# An antibody Fv against an Alicyclobacillus KOW domain-containing protein

The binder covers a surface of this Alicyclobacillus KOW domain-containing protein made up of a helical stretch, the loop that follows it, a short strand and several nearby loops. Hydrophobic side chains lie there among acidic residues and arginines.

Target sequence: MSKLPTLPEVGRVVEVTRGRDRGMVAVVVRQEADRFVYVADGFKRTALRPKKKNVLHVRSTSHFSKAVLDEVSVGSRGADVVLRDAVNAYNASHKAMNVGDQEGVEPSGQR

Starting design: VH: QVQLVQSGAEVKKPGASVKVSCKASGYTYGNNLMSWVRQAPGQGLEWMGWILTKSGRTSYNQKLQGRVTMTTDTSTSTAYMELRSLRSDDTAVYYCARRENFPEAEKLYWGQGTLVTVSS VL: DIVMTQSPDSLAVSLGERATINCKSSQSLYDSSLNILKLTWYQQKPGQPPKLLIYWASTRASGVPDRFSGSGSGTDFTLTISSLQAEDVAVYYCQSLYGYPFTFGQGTKLEIK

Predicted structure:
Amino acid sequence: MSKLPTLPEVGRVVEVTRGRDRGMVAVVVRQEADRFVYVADGFKRTALRPKKKNVLHVRSTSHFSKAVLDEVSVGSRGADVVLRDAVNAYNASHKAMNVGDQEGVEPSGQR
Amino acid sequence: QVQLVQSGAEVKKPGASVKVSCKASGYTYGNNLMSWVRQAPGQGLEWMGWILTKSGRTSYNQKLQGRVTMTTDTSTSTAYMELRSLRSDDTAVYYCARRENFPEAEKLYWGQGTLVTVSS
Amino acid sequence: DIVMTQSPDSLAVSLGERATINCKSSQSLYDSSLNILKLTWYQQKPGQPPKLLIYWASTRASGVPDRFSGSGSGTDFTLTISSLQAEDVAVYYCQSLYGYPFTFGQGTKLEIK
């Protein structure tokens, strides 16, 4: 019996790895059964109209948004604002990490 | 099975404070919206406020005018509601209630209620 | 504060018949940013805590029998029990979740005729 990946928790930043939305950075807003998550970014996919994704079609990141977890838990009107903030924070951290860590080149000399 | 077990009945005098506990079991104590609702004898329901059970964020009914404080202790999976400067019209059954997280609020779990009697 | 007014205050309905409970809010409960109606229905039996029946005006909570339905728009809401059962004897409350505070209606007592 094959194992599925661990289901990302609500508030976890993920990257979509398949389909039309491939490359989309989003946040888990709901889990369903052991196979699906619902993701939103506060732009294209809002908190109320998240996109259902098979757990195999997303990649969990190390970034977790407590603000998204809280606002989704409350059901507040501010949920899309905190979703956008979480995605932006991830992109800022991920870009800084990629420049300094991933390429092994002289980052300051390159750009 | 999800259970919310509240502390026992209390008798208080006007001006005192009461602190009601709500211990959760049967699930992982996460960042859920825990509401407090009260019901005076023979009367309807009154929303008092909520607390997010891990982050500790709160929202209170303005009618209570700062007399209420809600807290949570994640190490014991217990939420608390303290009501200060008690008056006779604070006599009620006090309930805690845990809701499933937005956007799907399919289930709501209630504590058994705590009778608080305020009499001189 | 939003005022929630239920009608009737009490009603008696024969077993198997339809029961209708109304709830009116002093302002619209439609949340345009979320595109939902923030109206909730509860059932409460004597000596028991309330039980969630309906959320978002018309969505049944998990485990609620199909005979319960909710409808409405804006400020006028209805809870319907299509075929009354003995276990449906209770007080029913609507609640606004639009803004703060989260106001309850005064309750409607449902009895067997």

Numbering is sequential along each chain, not an antibody scheme. All structures and outcomes here come from computation, and none from an assay. Each trial is compared with the parent, the best design up to that point.

## CDR-L1 and the heavy-chain loops along the helix

Trial 1 mutates light-chain Lys38 to Arg in CDR-L1. The bottom line is improved predicted binding. The starting design cannot be placed reliably on the target, whereas this variant can, with Arg38 hydrogen-bonding to the backbone of target Gly75. Arginine's longer reach may help it find that loop. The variant becomes the parent.

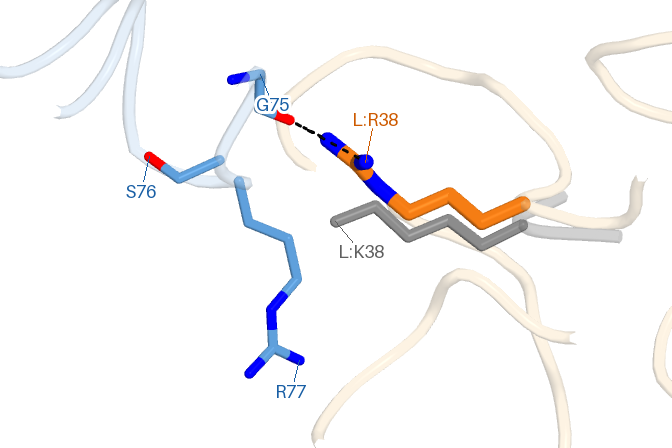
Light-chain Lys38 to Arg near target Gly75, Ser76 and Arg77, with the old side chain gray, the new one orange and target residues blue. Dashes in these pictures mark polar contacts in a single prediction; the text counts only contacts that most of the models share.

Trial 2 mutates heavy-chain Asn31 to Met, Leu52 to Pro and Pro103 to Asp. Once these are introduced, the modelled interaction weakens sharply, and no dependable pose remains. In the parent, Asn31 meets target Leu69 and Ser73, Leu52 rests on Asp70, Ser73 and Val74, and Pro103 lies against Leu48 and Pro50. With all three changed, the blame cannot be assigned.

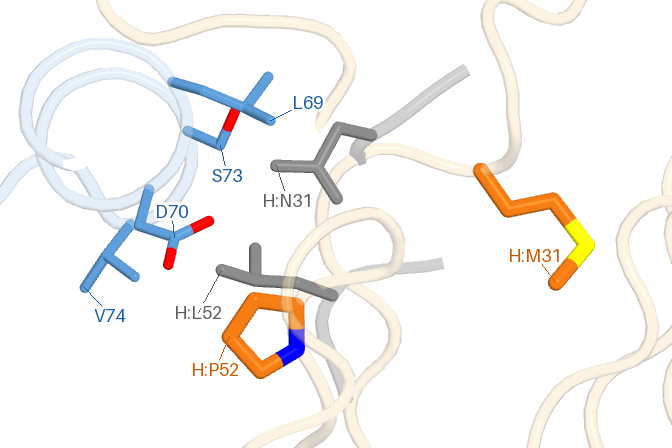
Heavy-chain Asn31 to Met and Leu52 to Pro, with target Leu69, Asp70, Ser73 and Val74.

Trial 3 combines heavy-chain Leu33 to Asp with light-chain Leu34 to Phe and Ile36 to Leu. In silico, the set should greatly lower affinity, and the pose becomes uncertain. The parent's Leu33 contacts target Val74, while Leu34 and, marginally, Ile36 meet target Leu48. A carboxylate beside valine is a plausible but unisolated cause.

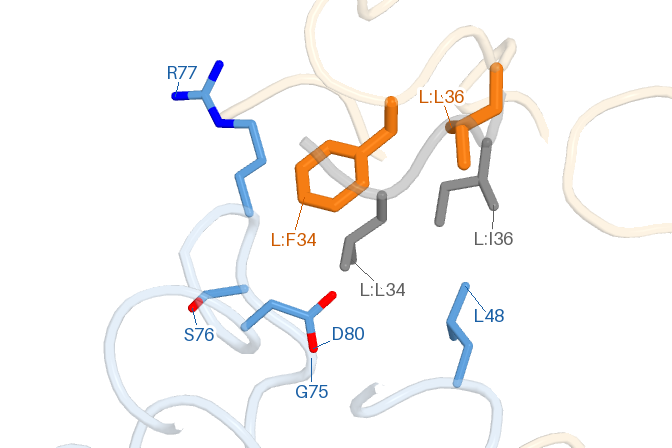
Light-chain Leu34 to Phe and Ile36 to Leu, with target Leu48, Ser76 and Arg77.

Trial 4 mutates heavy-chain Asn31 to His and Arg57 to Lys, and light-chain Asp31 to Glu. The net result is better predicted binding, and all three carry forward. The longer Glu31 adds a salt bridge to its contact with target Arg77, which may outweigh the losses. His31 gives up target Leu69 and Ser73, and Lys57 only grazes Asp70 where arginine paired with Glu71.

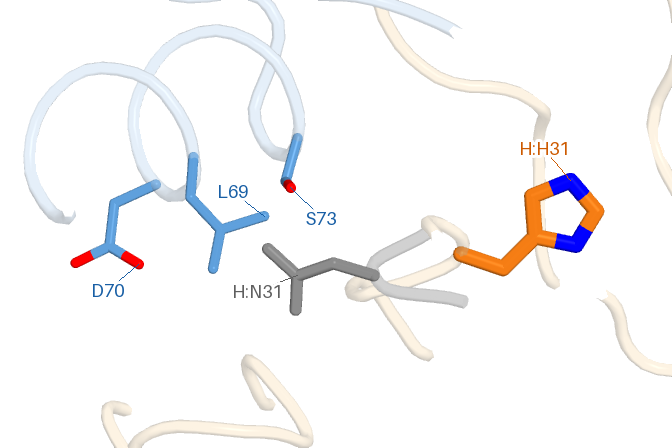
Heavy-chain Asn31 to His beside target Leu69, Asp70 and Ser73.

## CDR-H3 and its neighbours

Trial 5 mutates heavy-chain Pro103 to Phe in CDR-H3. With this change, the predicted interaction strengthens. Proline touched target Ala47, Leu48 and Pro50. The phenyl ring keeps the first two and reaches Val72, Gly75 and Ala79, apparently filling a nonpolar patch more fully. Nearby, heavy-chain Phe102 leaves Ala47 and Leu48 and gains a backbone-to-backbone hydrogen bond with target Ser73, and heavy-chain Ser55 bonds to Asp70. This is the new parent.

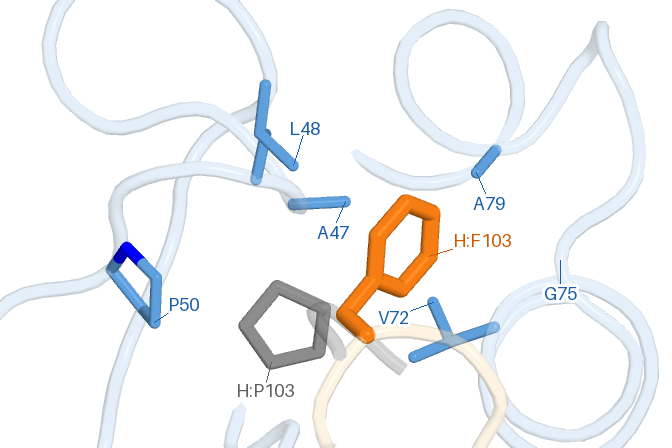
Heavy-chain Pro103 to Phe among target Ala47, Leu48, Pro50, Val72, Gly75 and Ala79.

Trial 6 pairs heavy-chain Leu33 to Asn with light-chain Leu34 to Phe. Computationally, the pair should lower affinity. Asn33, like leucine, only skims target Ser73 and Val74. Phe34 sits more closely against target Leu48, Arg77 and Asp80, while light-chain Ile36 loses Leu48. These contacts do not clearly explain the decline.

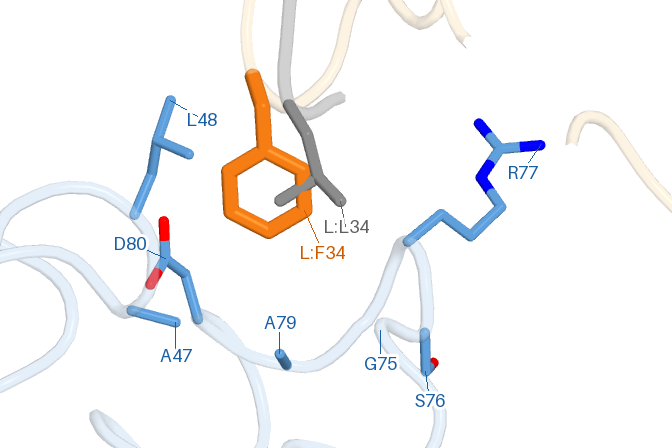
Light-chain Leu34 to Phe near target Leu48, Arg77 and Asp80.

Trial 7 mutates heavy-chain Asn101 to Leu. The upshot is much poorer predicted binding. Asparagine hydrogen-bonded to the backbone of target Val29 and touched Ser73. Leucine's side chain cannot make that bond and lies against target Arg30 instead. Heavy-chain Phe102 also loses its Ser73 bond, and Phe103 loses Val72 and Gly75, suggesting that the branched side chain unsettles the loop.

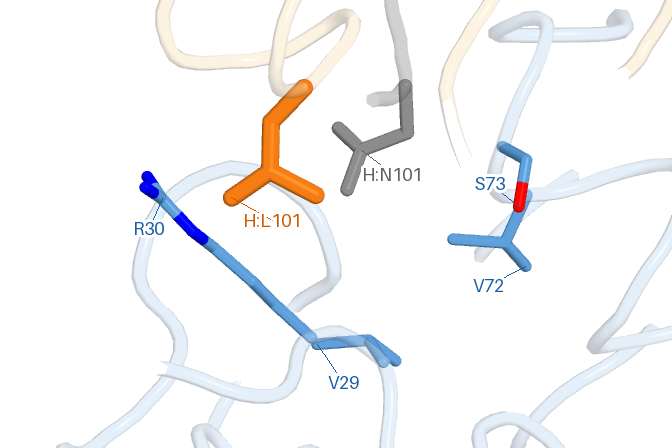
Heavy-chain Asn101 to Leu with target Val29, Arg30, Val72 and Ser73.

Trial 8 mutates heavy-chain Tyr29 to Asp, Lys54 to Arg and Lys107 to Pro. Once they are in place, the modelled interaction weakens greatly. Arg54 gains a salt bridge with target Glu9, and Pro107 removes a positive charge near target Arg30, both apparently helpful. However, Asp29 loses the tyrosine's packing against target Leu7 and Gln31, and light-chain contacts with Arg77 and Leu48 are lost. The missing ring or a proline-constrained CDR-H3 could be responsible.

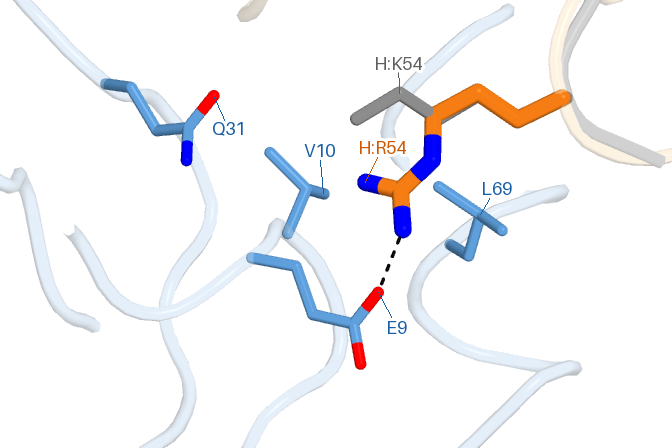
Heavy-chain Lys54 to Arg near target Glu9, Val10, Gln31 and Leu69.

Trial 9 mutates heavy-chain Asn101 to Gly and Phe102 to Ile. In silico, affinity should be about unchanged, and the parent stays. The hydrogen bonds from these positions to target Val29 and Ser73 disappear, and Ile102 lies against Arg30 and Pro50 in place of Val74 and Gly75. New contacts, including a salt bridge from heavy-chain Glu106 to target Arg30, may compensate. Asn101 is therefore replaceable in this combination, perhaps because glycine lets the loop rearrange.

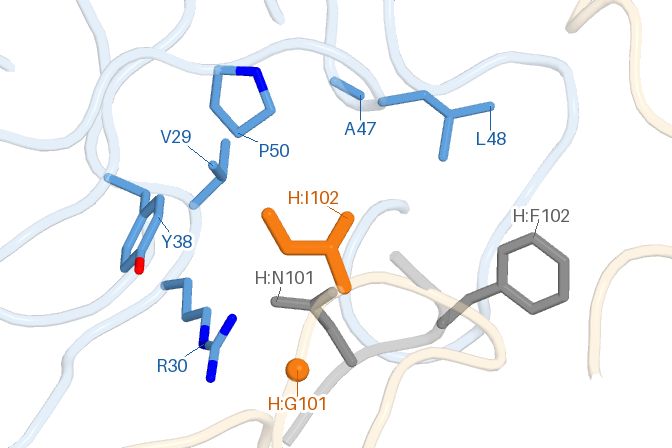
Heavy-chain Phe102 to Ile and Asn101 to Gly, with target Val29, Arg30, Leu48 and Pro50.

## CDR-H1 and CDR-H3 between strand and helix

Trial 10 mutates heavy-chain His31 back to Asn. The bottom line is stronger predicted binding, and the variant becomes the parent. Histidine made no lasting contact. The compact asparagine rests against target Leu69 and hydrogen-bonds to its backbone, while its own backbone bonds to Ser73. Heavy-chain Gly30 also gains a backbone hydrogen bond to target Gln31. This suggests that trial 4 advanced in spite of its histidine.

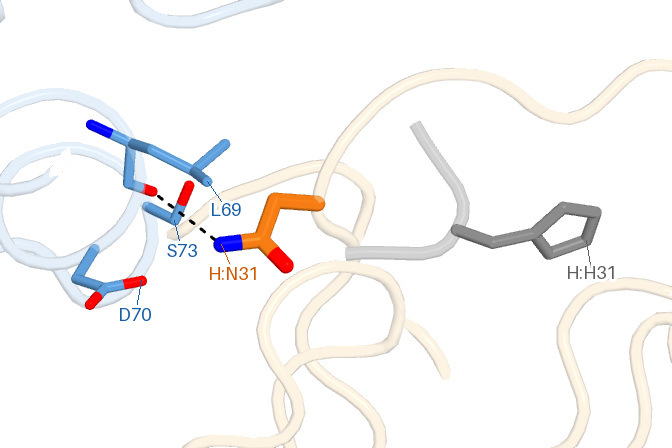
Heavy-chain His31 to Asn beside target Leu69, Asp70 and Ser73.

Trial 11 mutates heavy-chain Gly30 to Asp and Phe103 to Pro. With both introduced, the predicted interaction weakens severely and the binder has no reliable placement. Proline removes the ring spanning target Ala47, Leu48, Val72, Gly75 and Ala79. Earlier designs held a pose with Pro103, though, so aspartate may contribute by disturbing the approach to target Gln31.

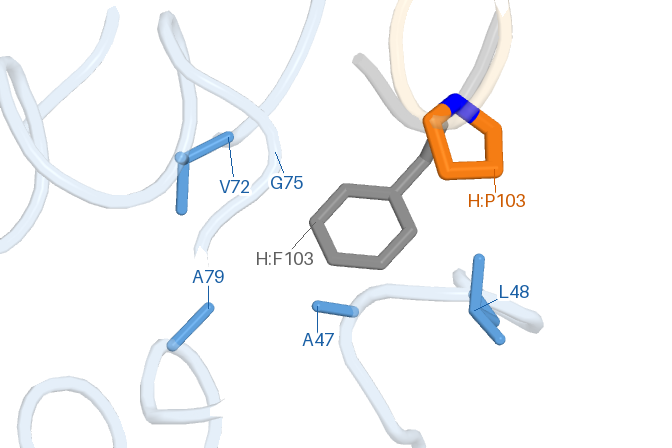
Heavy-chain Phe103 to Pro with target Ala47, Leu48, Val72, Gly75 and Ala79.

Trial 12 combines heavy-chain Phe102 to His with light-chain Arg38 to Tyr. By computation, affinity should fall steeply, and again the pose is unresolved. Both original residues engage target Gly75, Phe102 by packing that extends to Val74 and Arg38 by a hydrogen bond. A more polar ring at one position or a rigid one at the other could disrupt this region.

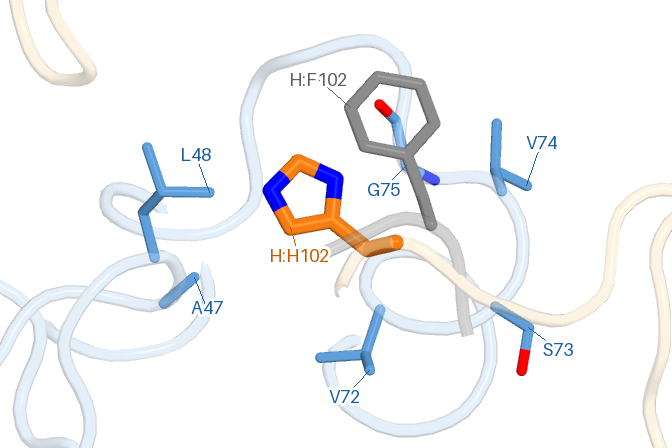
Heavy-chain Phe102 to His near target Val72, Ser73, Val74 and Gly75.

Trial 13 mutates heavy-chain Tyr27 to Phe and Tyr29 to Thr, and light-chain Arg38 to Gln. The result is far poorer predicted binding. Gln38 preserves the bond to target Gly75, and Tyr27 had only brushed Asp34. Thr29, however, loses the tyrosine's packing against target Leu7, Gln31 and Ala33 and its hydrogen bonds to the Ala33 and Asp34 backbone. That makes it the likeliest cause, although it is not tested alone.

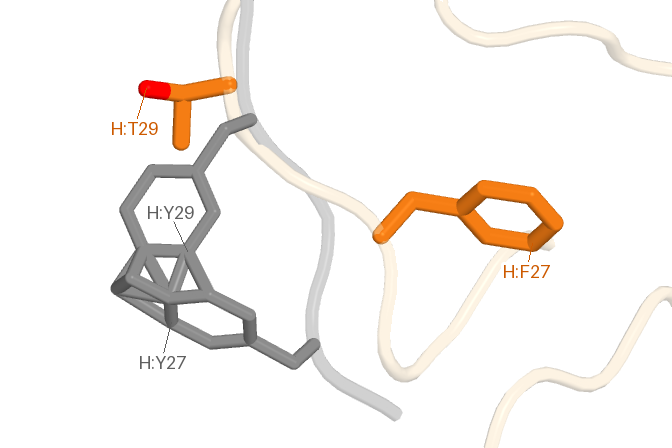
Heavy-chain Tyr29 to Thr and Tyr27 to Phe, with no target residue close enough to be drawn.

Trial 14 mutates heavy-chain Phe102 to Asp. Once aspartate is introduced, the modelled interaction weakens markedly. Asp102 forms a salt bridge with target Arg30 but abandons Ser73, Val74 and Gly75, and heavy-chain Tyr29 loses its packing too. The charge appears to draw the loop into a poorer arrangement. Together with the isoleucine in trial 9, this suggests a preference for a hydrophobic side chain here.

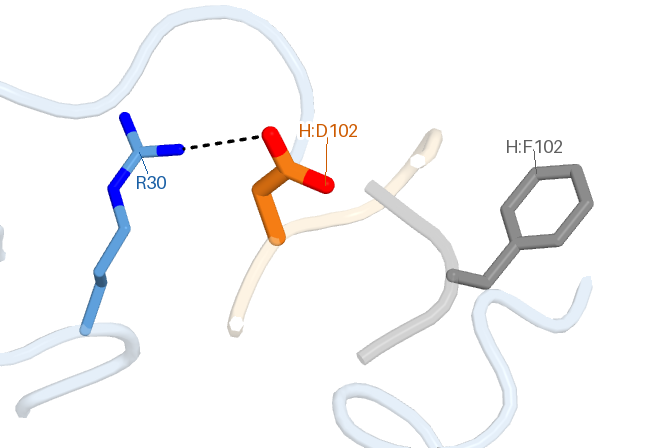
Heavy-chain Phe102 to Asp with target Arg30.

## CDR-H2 and the CDR1 loops

Trial 15 mutates heavy-chain Ser55 to Glu in CDR-H2. In silico, this should lower affinity drastically, and no trustworthy pose survives. Serine hydrogen-bonds to target Asp70. Glutamate puts a larger, negative group beside that carboxylate, so repulsion and crowding are likely explanations.

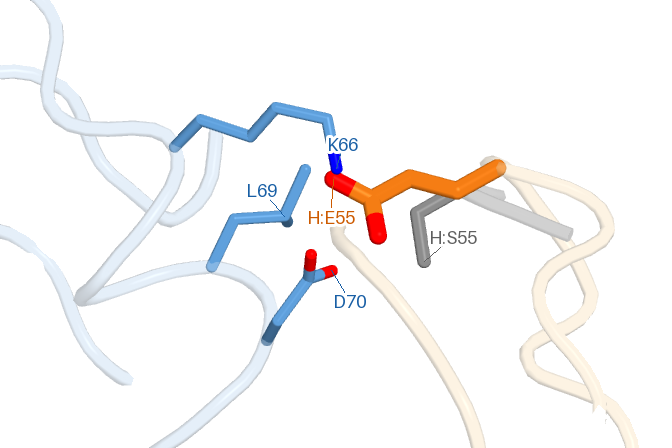
Heavy-chain Ser55 to Glu near target Lys66, Leu69 and Asp70.

Trial 16 pairs heavy-chain Leu33 to Ile with light-chain Leu34 to Tyr. The bottom line is improved predicted binding, and both are kept. Ile33 settles against target Ser73, which leucine only skimmed. Tyr34 turns glancing contacts into packing against target Leu48, Ser76 and Arg77, and hydrogen-bonds to the backbone of Ser76 and Ala79, although heavy-chain Phe103 loses Ala79. The hydroxyl offers bonds that phenylalanine could not make in trial 6, but position 33 also differs, so neither mutation earns sole credit.

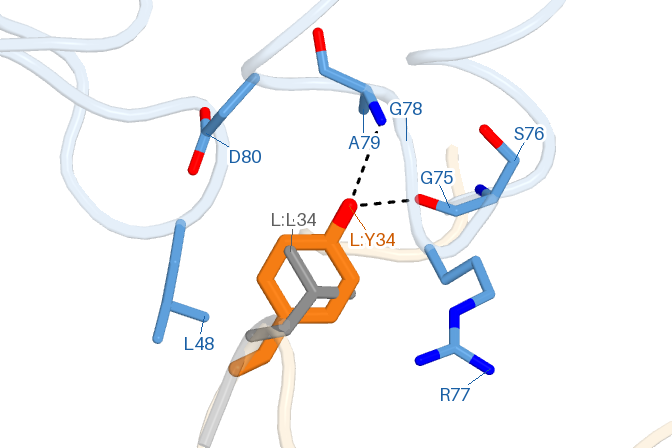
Light-chain Leu34 to Tyr with target Leu48, Ser76, Arg77 and Ala79.

## What this target wants

The trial 16 design is the best overall, with a confidently modelled interface and far better predicted binding than the start. It carries heavy-chain Ile33, Lys57 and Phe103, and light-chain Glu31, Tyr34 and Arg38.

Final design: VH: QVQLVQSGAEVKKPGASVKVSCKASGYTYGNNIMSWVRQAPGQGLEWMGWILTKSGKTSYNQKLQGRVTMTTDTSTSTAYMELRSLRSDDTAVYYCARRENFFEAEKLYWGQGTLVTVSS VL: DIVMTQSPDSLAVSLGERATINCKSSQSLYESSYNILRLTWYQQKPGQPPKLLIYWASTRASGVPDRFSGSGSGTDFTLTISSLQAEDVAVYYCQSLYGYPFTFGQGTKLEIK

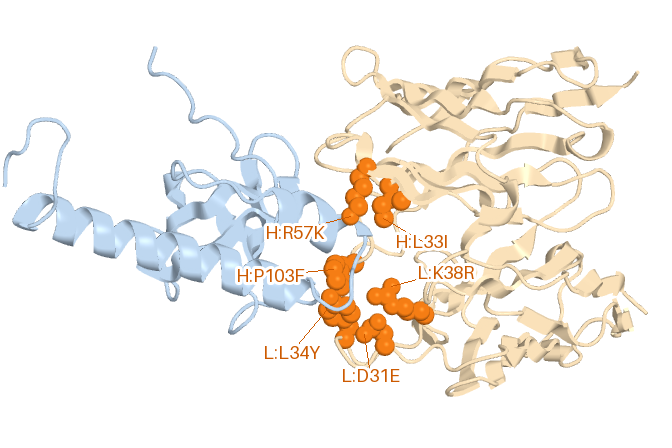
The final complex, with the target pale blue, the binder pale orange and side chains that differ from the start as orange spheres.

The predictions favor a hydrophobic CDR-H3 centre, with heavy-chain Phe103 against target Ala47, Leu48 and Val72, and Phe102 over Val74 and Gly75. Along the helix, they favor small polar side chains: heavy-chain Asn31 at target Leu69 and Ser55 at Asp70. Light-chain Arg38 supplies a hydrogen-bond donor for the backbone of target Gly75.

With support only from combined mutations, they also favor heavy-chain Tyr29 near target Leu7 and Gln31, a branched nonpolar residue at heavy-chain 33, light-chain Tyr34 at the Ser76 loop and light-chain Glu31 beside Arg77. In the final model, heavy-chain Glu100 and Glu104 pair with target Arg30, and Lys54 and Lys57 with Glu9 and Glu71.

The predictions argue against acidic residues at heavy-chain 55 or 102, leucine at heavy-chain 101 and histidine at heavy-chain 31. They also caution against trading established packing and backbone hydrogen bonds for a new salt bridge.